Design review of a minibinder against a Bradyrhizobium DUF7674 protein

An arginine near the amino terminus stood out in the binding site of the target, a DUF7674 domain-containing protein from Bradyrhizobium. Its long, positively charged side chain shared that surface with several histidines and a short run of leucines. The binder was an 84-residue minibinder. All structures and outcomes described here were computed, and none was measured.

Target sequence: MGDLHRSIFLKELKDTFPDLTTAINAQHGLLHLEMGVFAGFVQRAITLGNTKDVASCFKLAEKYYRDGNDHLKNAIGVSFIEHLDLRNARWAWELLGSVLKREYLQLVDAGMAKSLPYL

Starting binder sequence: MSAAERLIEELEEARDRLAELAERAEAEGRLTPMIKEGAEEWFDDMSYYIEYLKKGLEEGDDSEVDDFREMLEDIKRAMEENLQ

Computed backbone of the complex, before any changes:
Amino acid sequence: MGDLHRSIFLKELKDTFPDLTTAINAQHGLLHLEMGVFAGFVQRAITLGNTKDVASCFKLAEKYYRDGNDHLKNAIGVSFIEHLDLRNARWAWELLGSVLKREYLQLVDAGMAKSLPYL
Amino acid sequence: MSAAERLIEELEEARDRLAELAERAEAEGRLTPMIKEGAEEWFDDMSYYIEYLKKGLEEGDDSEVDDFREMLEDIKRAMEENLQ
Repeated sequence: MGDLHRSIFLKELKDTFPDLTTAINAQHGLLHLEMGVFAGFVQRAITLGNTKDVASCFKLAEKYYRDGNDHLKNAIGVSFIEHLDLRNARWAWELLGSVLKREYLQLVDAGMAKSLPYL
Repeated sequence: MSAAERLIEELEEARDRLAELAERAEAEGRLTPMIKEGAEEWFDDMSYYIEYLKKGLEEGDDSEVDDFREMLEDIKRAMEENLQ
């Protein structure tokens, strides 16, 4: 199989969380903005303690970060991972996949993501 | 002509039009970095759909035609909203 693409990611995201469809479709087809909708949803789920939704979202993000094309990998890095606030959510950090944990820590080291007090 | 073959032709046409619209927008100074990256992504999406559908024709599998048509219509809307 070749690299996974933007549209396949969005289809799986909308299939898993149909309530996001209208907001995603309002982003004019621009992946970084569509990813922003996803990031906002995940952050709200973290704030609310919705462990099931956070786990599902992190699994989906890990899959597409591992197997996505360069555009999709970049968007997950800079428009999703970089914007997560996990400072008060060690449980969410524990659910984040190993590849995305590494990406987050690299962004913290670069001064682009928030350092985590419990590590 | 099958639905898959028709969709491939529509994808090729849309991909050609995308290249034309992006070139015109750039020449007119309307192509921002974000829209340029978006156009590259839409081009790659359509190229993937074409390859997938061609393989499906060889194998007699048209299960994704309806989904890919919906995705093409979304891309066409994005082209219209950002490049016209």

In the starting model, the binder's second helix ran from Met34, against target Leu30 and Leu33, to Tyr48 and Tyr49, against target His5, Ser7 and Ile8. Between them, binder Trp42 rested on target Gly29 and Leu30, and binder Asp45 paired with the target's arginine, Arg6. The third helix reached target Ser7, Lys11 and His28. Each variant was compared with the baseline, the best design up to that point.

Variant 1. Asp45→His was predicted to give a far worse binder. In the baseline, this second-helix aspartate formed a salt bridge with target Arg6 and a hydrogen bond with target Ser7. With histidine, the binder could not be placed reliably on the target. A bulkier, mostly uncharged ring was probably a poor substitute for a carboxylate facing arginine.

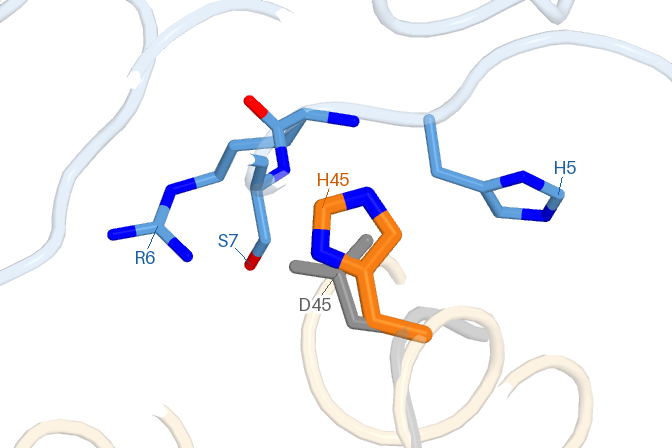
Asp45→His laid onto the earlier design's pose, with the old side chain gray, the new one orange, and target His5, Arg6 and Ser7 blue. The close-ups each come from a single predicted structure, whose polar contacts are dashed; the text counts only contacts that most of the models share.

Variant 2. Asp45→Asn, set against the baseline, was computed to be much worse. No dependable model of the complex emerged. Asparagine preserved the approximate size of aspartate and could still form hydrogen bonds, but carried no charge. This close comparison suggested that the charge pairing with target Arg6 was what mattered.

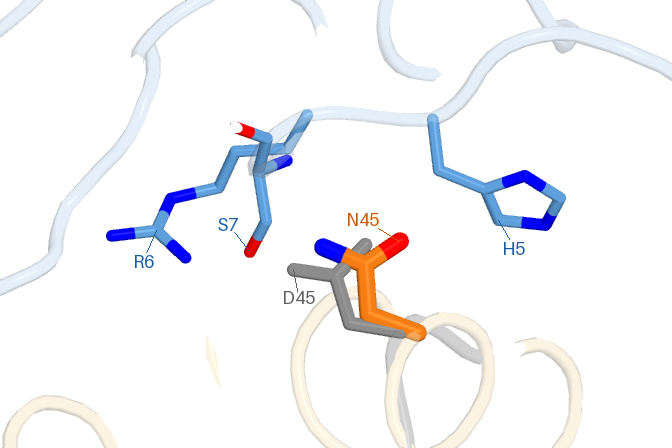
Asp45→Asn laid onto the earlier design's pose, beside target His5, Arg6 and Ser7.

Variant 3. The predicted effect of Asp67→Trp with Asn82→Ile was a large reduction in binding. On the binder's third helix, Asp67 had formed a salt bridge with target Lys11, and Asn82 a hydrogen bond to the backbone of target His28. Neither replacement could reproduce the corresponding bond, and the binder's position became uncertain. Either mutation, or both, could have been responsible.

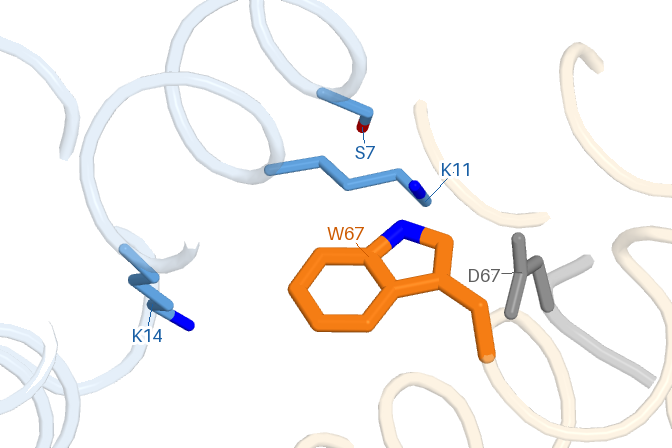
Asp67→Trp with target Ser7, Lys11 and Lys14.

Variant 4. In the modelled complex, Ala78→Asp bound about as favorably as the baseline. The third-helix alanine had only grazed target His28 and Gly29, whereas aspartate lay against both. The cost of partly shielding a carboxylate from water may have offset the closer fit to this loop. Alanine was retained.

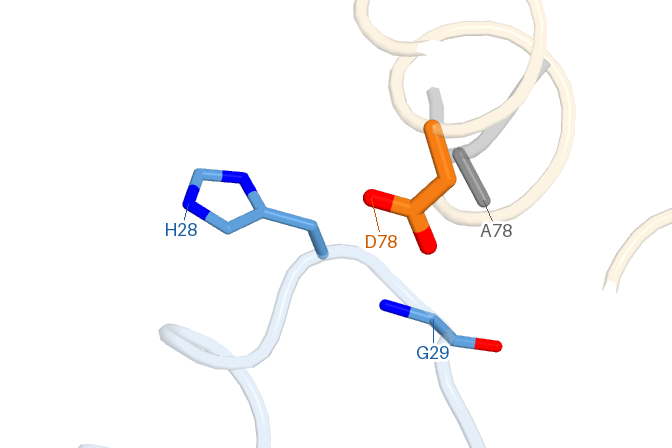
Ala78→Asp with target His28 and Gly29.

Variant 5. Ile75→Val was predicted to be a neutral change. Both side chains made only marginal contact with target Arg6 from the third helix. Valine remained hydrophobic and branched, and the carbon it lacked apparently contributed little to the interface. The baseline stayed as it was.

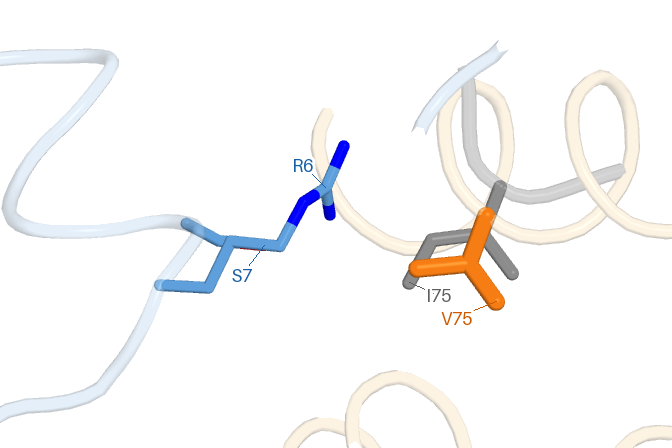
Ile75→Val with target Arg6 and Ser7.

Variant 6. Met71→Leu with Ala78→Thr ranked far below the baseline in predicted binding. Binder Met71 had lain against target Ser7 and Lys11, while binder Ala78 sat at the edge of target His28 and Gly29. The variant gave no trustworthy binding arrangement. Leucine may have lacked methionine's flexible reach, or threonine may have crowded the loop, but neither mutation was tested alone.

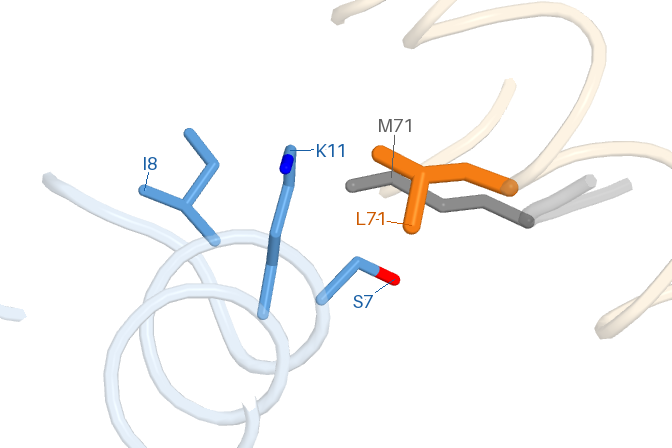
Met71→Leu with target Ser7, Ile8 and Lys11.

Variant 7. The computed effect of Glu41→Ile on binding was an improvement. Glutamate on the second helix had rested against target Leu31 and His71. Isoleucine kept both contacts and added one with target Arg6. Its compact shape, branched next to the backbone, may have fitted the space among these residues better than the flexible, charged glutamate. Ile41 entered the baseline.

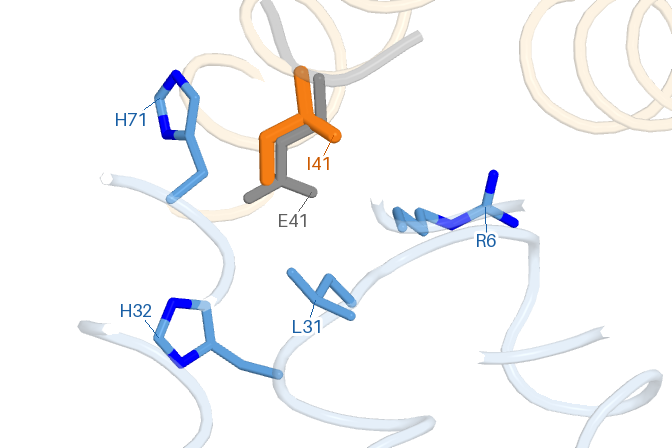
Glu41→Ile with target Arg6, Leu31, His32 and His71.

Variant 8. In the calculations, Ile41→Phe bound far less favorably than the new baseline. Isoleucine had been seated among target Arg6, Leu31 and His71, but phenylalanine yielded no convincing placement of the binder. Both were hydrophobic, so the size and rigidity of the benzene ring were the likelier problem.

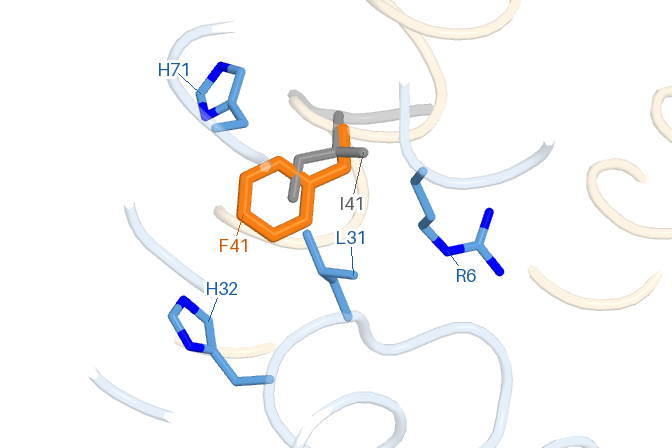
Ile41→Phe with target Arg6, Leu31, His32 and His71.

Variant 9. Tyr48→Phe was predicted to make little difference. Either ring, late in the second helix, leaned against target His5. Removing the hydroxyl left that contact intact, suggesting that the group added little here. The baseline kept its tyrosine.

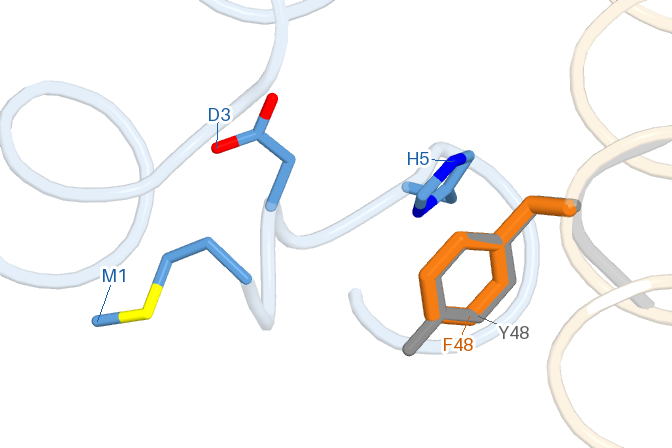
Tyr48→Phe with target Met1, Asp3 and His5.

Variant 10. Tyr52→Glu, compared with the baseline, was computed to bind better. Neither residue at this second-helix position made a consistent contact with the target, so the contacts did not explain the gain. Longer-range attraction to the target's basic residues was one untested possibility. Glu52 was carried forward alongside Ile41.

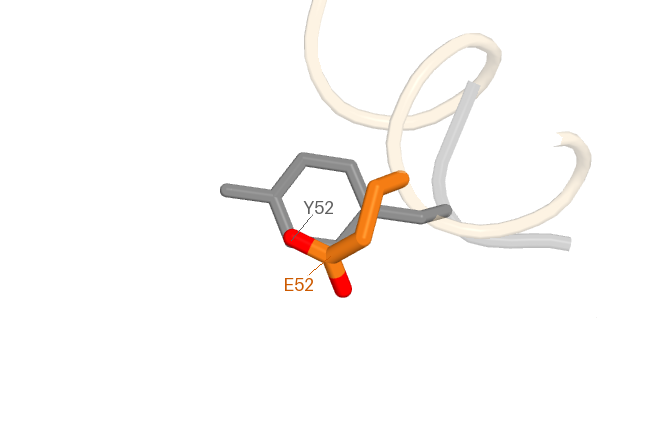
Tyr52→Glu, with no target residue close enough to be drawn.

Variant 11. The predicted effect of Tyr48→Ala with Glu81→His was improved binding. Binder Tyr48 had covered target His5 and Ile8, whereas alanine only brushed His5. Near the end of the third helix, glutamate's hydrogen bond to target His28 gave way to packing between the two histidines. Elsewhere, binder Asp44 gained packing and a hydrogen bond with target His71, binder Tyr49 came against target His5, and binder Asp45 lost its hydrogen bond to target Ser7. The second helix may have settled differently, though neither mutation could be credited separately. Both joined the baseline.

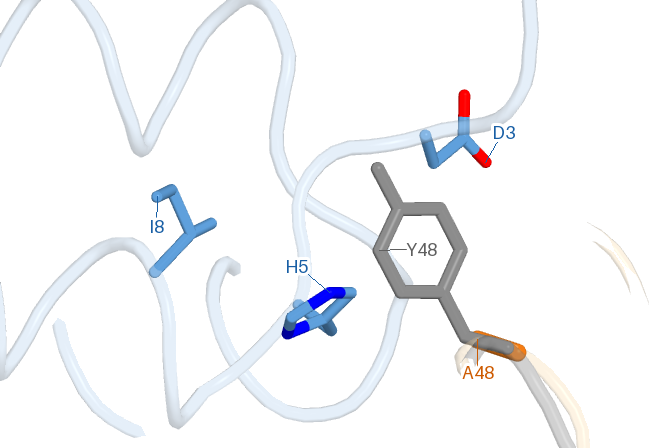
Tyr48→Ala with target Asp3, His5 and Ile8.

Variant 12. In the modelled complex, His81→Lys bound about as favorably as the baseline. Lysine lay against target His28 as histidine had, presumably using the hydrocarbon portion of its side chain. That contact therefore did not appear to require a ring. Binder His81 was retained.

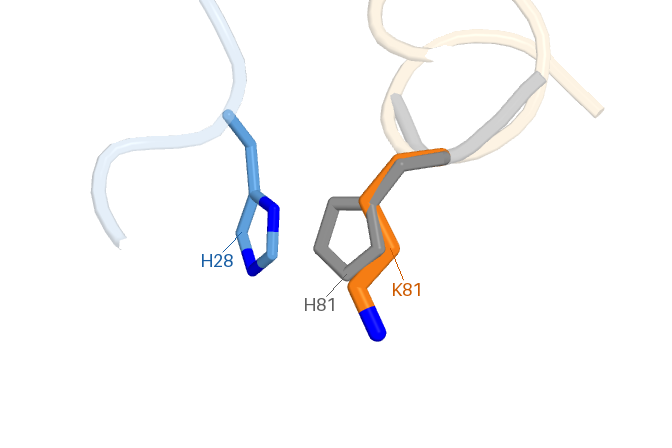
His81→Lys with target His28.

Variant 13. Ile41→His with Asp44→Ser was predicted to be roughly neutral. Histidine kept the contacts with target Leu31 and His71 but lost the one with target Arg6. Serine gave up aspartate's hydrogen bond to target His71 and only skimmed that residue and target Asn69. Neither lost interaction seemed indispensable, although one mutation could have compensated for the other. The pair was not adopted.

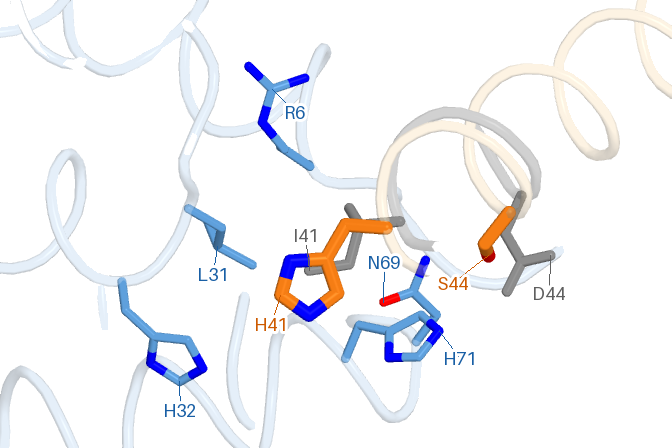
Ile41→His and Asp44→Ser with target Arg6, Leu31, His32, Asn69 and His71.

Variant 14. Ile41→Phe, repeated on the updated baseline, was computed to be far worse. This time the complex could be interpreted: phenylalanine met target Leu31 and His71 but lost isoleucine's contact with target Arg6, and binder Asn82 came away from target Leu30. Since the histidine variant had also lost the Arg6 contact without a net penalty, a shift forced by the larger ring seemed the better explanation.

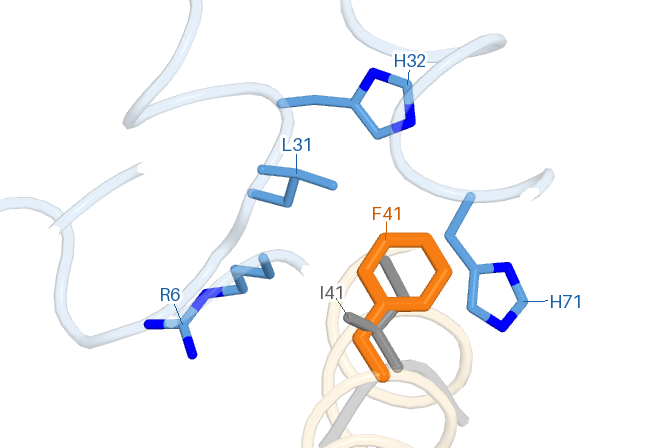
Ile41→Phe with target Arg6, Leu31, His32 and His71.

Variant 15. The effect of Phe68→Tyr on predicted binding was neutral. The third-helix phenylalanine had made a glancing contact with target His5, and tyrosine had no persistent partner. Binder Ile35 gained a contact with target Leu30, without an overall benefit. Position 68 appeared peripheral to the interface, and phenylalanine stayed.

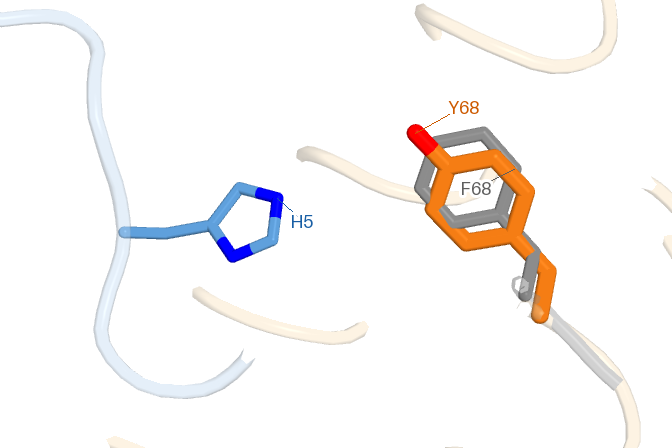
Phe68→Tyr with target His5.

Variant 16. In the calculations, Asp45→Thr bound much less favorably than the baseline. The aspartate had by then lost its hydrogen bond to target Ser7 but still formed the salt bridge with target Arg6. With threonine, no reliable complex was obtained. Together with the histidine and asparagine results, this pointed to a need for negative charge that polarity alone could not meet.

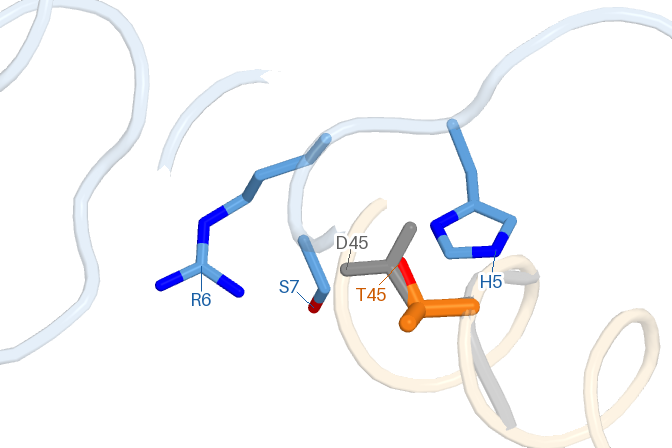
Asp45→Thr laid onto the earlier design's pose, beside target His5, Arg6 and Ser7.

Variant 17. Ile41→Leu was predicted to give a worse binder. Leucine touched the same target residues, Arg6, Leu31 and His71, but the surrounding contacts changed. Binder Asp45 exchanged its salt bridge with target Arg6 for a hydrogen bond to target Asn69, and binder Asp74 paired with the arginine instead. Binder Tyr49 lost its packing against target Ser7, while binder Met71 reached target His5. Moving the branch one carbon outward may have disturbed the fit around the arginine more than the new contacts could repay. Isoleucine remained.

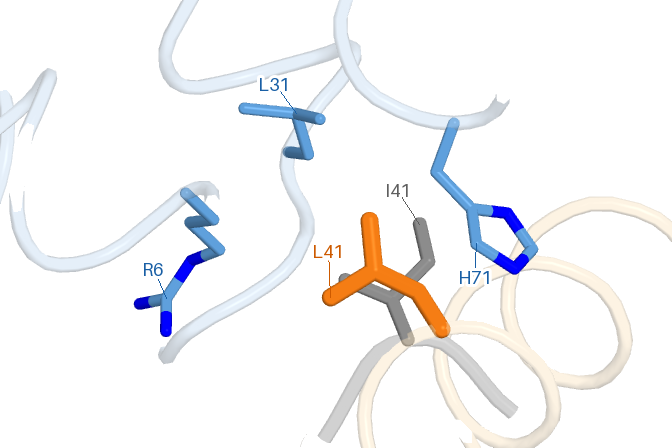
Ile41→Leu with target Arg6, Leu31 and His71.

Variant 18. Glu37→Gly with Lys55→Gly was computed to be about equivalent to the baseline. These second-helix mutations removed Glu37's hydrogen bond to target His32 and Lys55's faint contact with target Met1. Binder Glu52 gained a hydrogen bond to target His5, and binder Asn82 lost contact with target Leu30. The losses may have been minor, or balanced by the new bond. Neither glycine was carried forward.

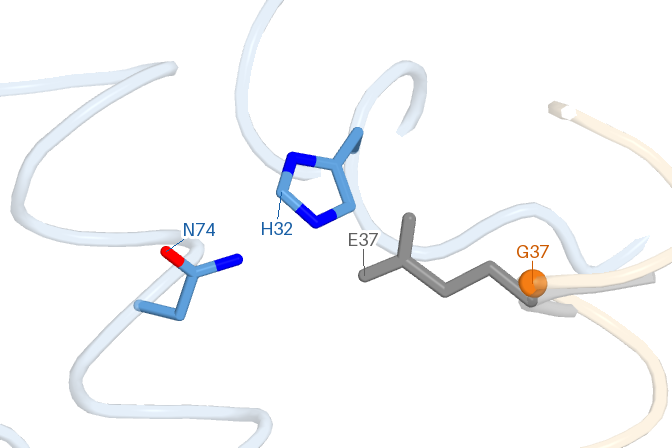
Glu37→Gly with target His32 and Asn74.

The best design overall was variant 11, which carried Glu41→Ile, Tyr48→Ala, Tyr52→Glu and Glu81→His. It was predicted to bind far better than the starting design, and its interface was modelled with confidence.

Final binder sequence: MSAAERLIEELEEARDRLAELAERAEAEGRLTPMIKEGAEIWFDDMSAYIEELKKGLEEGDDSEVDDFREMLEDIKRAMEHNLQ

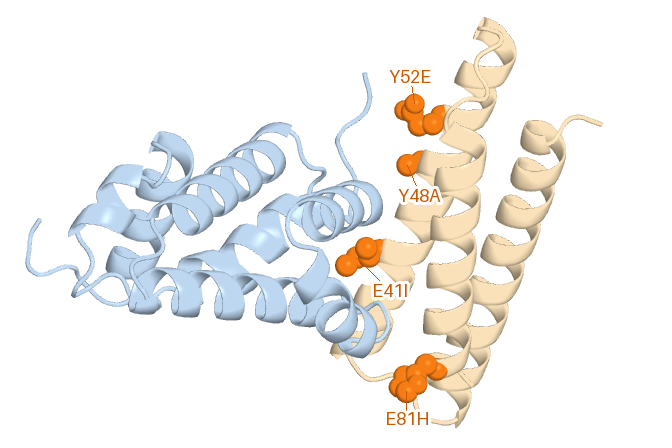
The whole final complex, with the target pale blue, the binder pale orange, and the side chains that differ from the start shown as orange spheres.

Above all, the predictions favored an aspartate at binder position 45, paired with target Arg6. Next came isoleucine at binder position 41, fitted among target Arg6, Leu31 and His71. Shape seemed to matter more there than hydrophobicity alone, since leucine and phenylalanine fell short while histidine was tolerated alongside Asp44→Ser.

Around that center, the favored model placed binder Met34 against target Leu30 and Leu33, and binder Trp42 against target Gly29 and Leu30, with a hydrogen bond to the glycine's backbone. Binder Tyr49 lay against target His5 and Ser7 and hydrogen-bonded to the serine. These three large side chains were never varied, so the case for them rested on contacts alone. On the third helix, Met71 covered target Ser7 and Lys11, and Asn82 bonded to the backbone of target His28.

The edges allowed more freedom. The predictions favored glutamate at binder position 52, and alanine at 48 combined with histidine at 81, where lysine served about equally. The hydrogen bonds from binder Glu37 and Asp44 appeared expendable in the pairs tested. The changes to avoid, as modelled, were uncharged residues at position 45, phenylalanine or, less severely, leucine at position 41, and the combinations Asp67→Trp with Asn82→Ile and Met71→Leu with Ala78→Thr.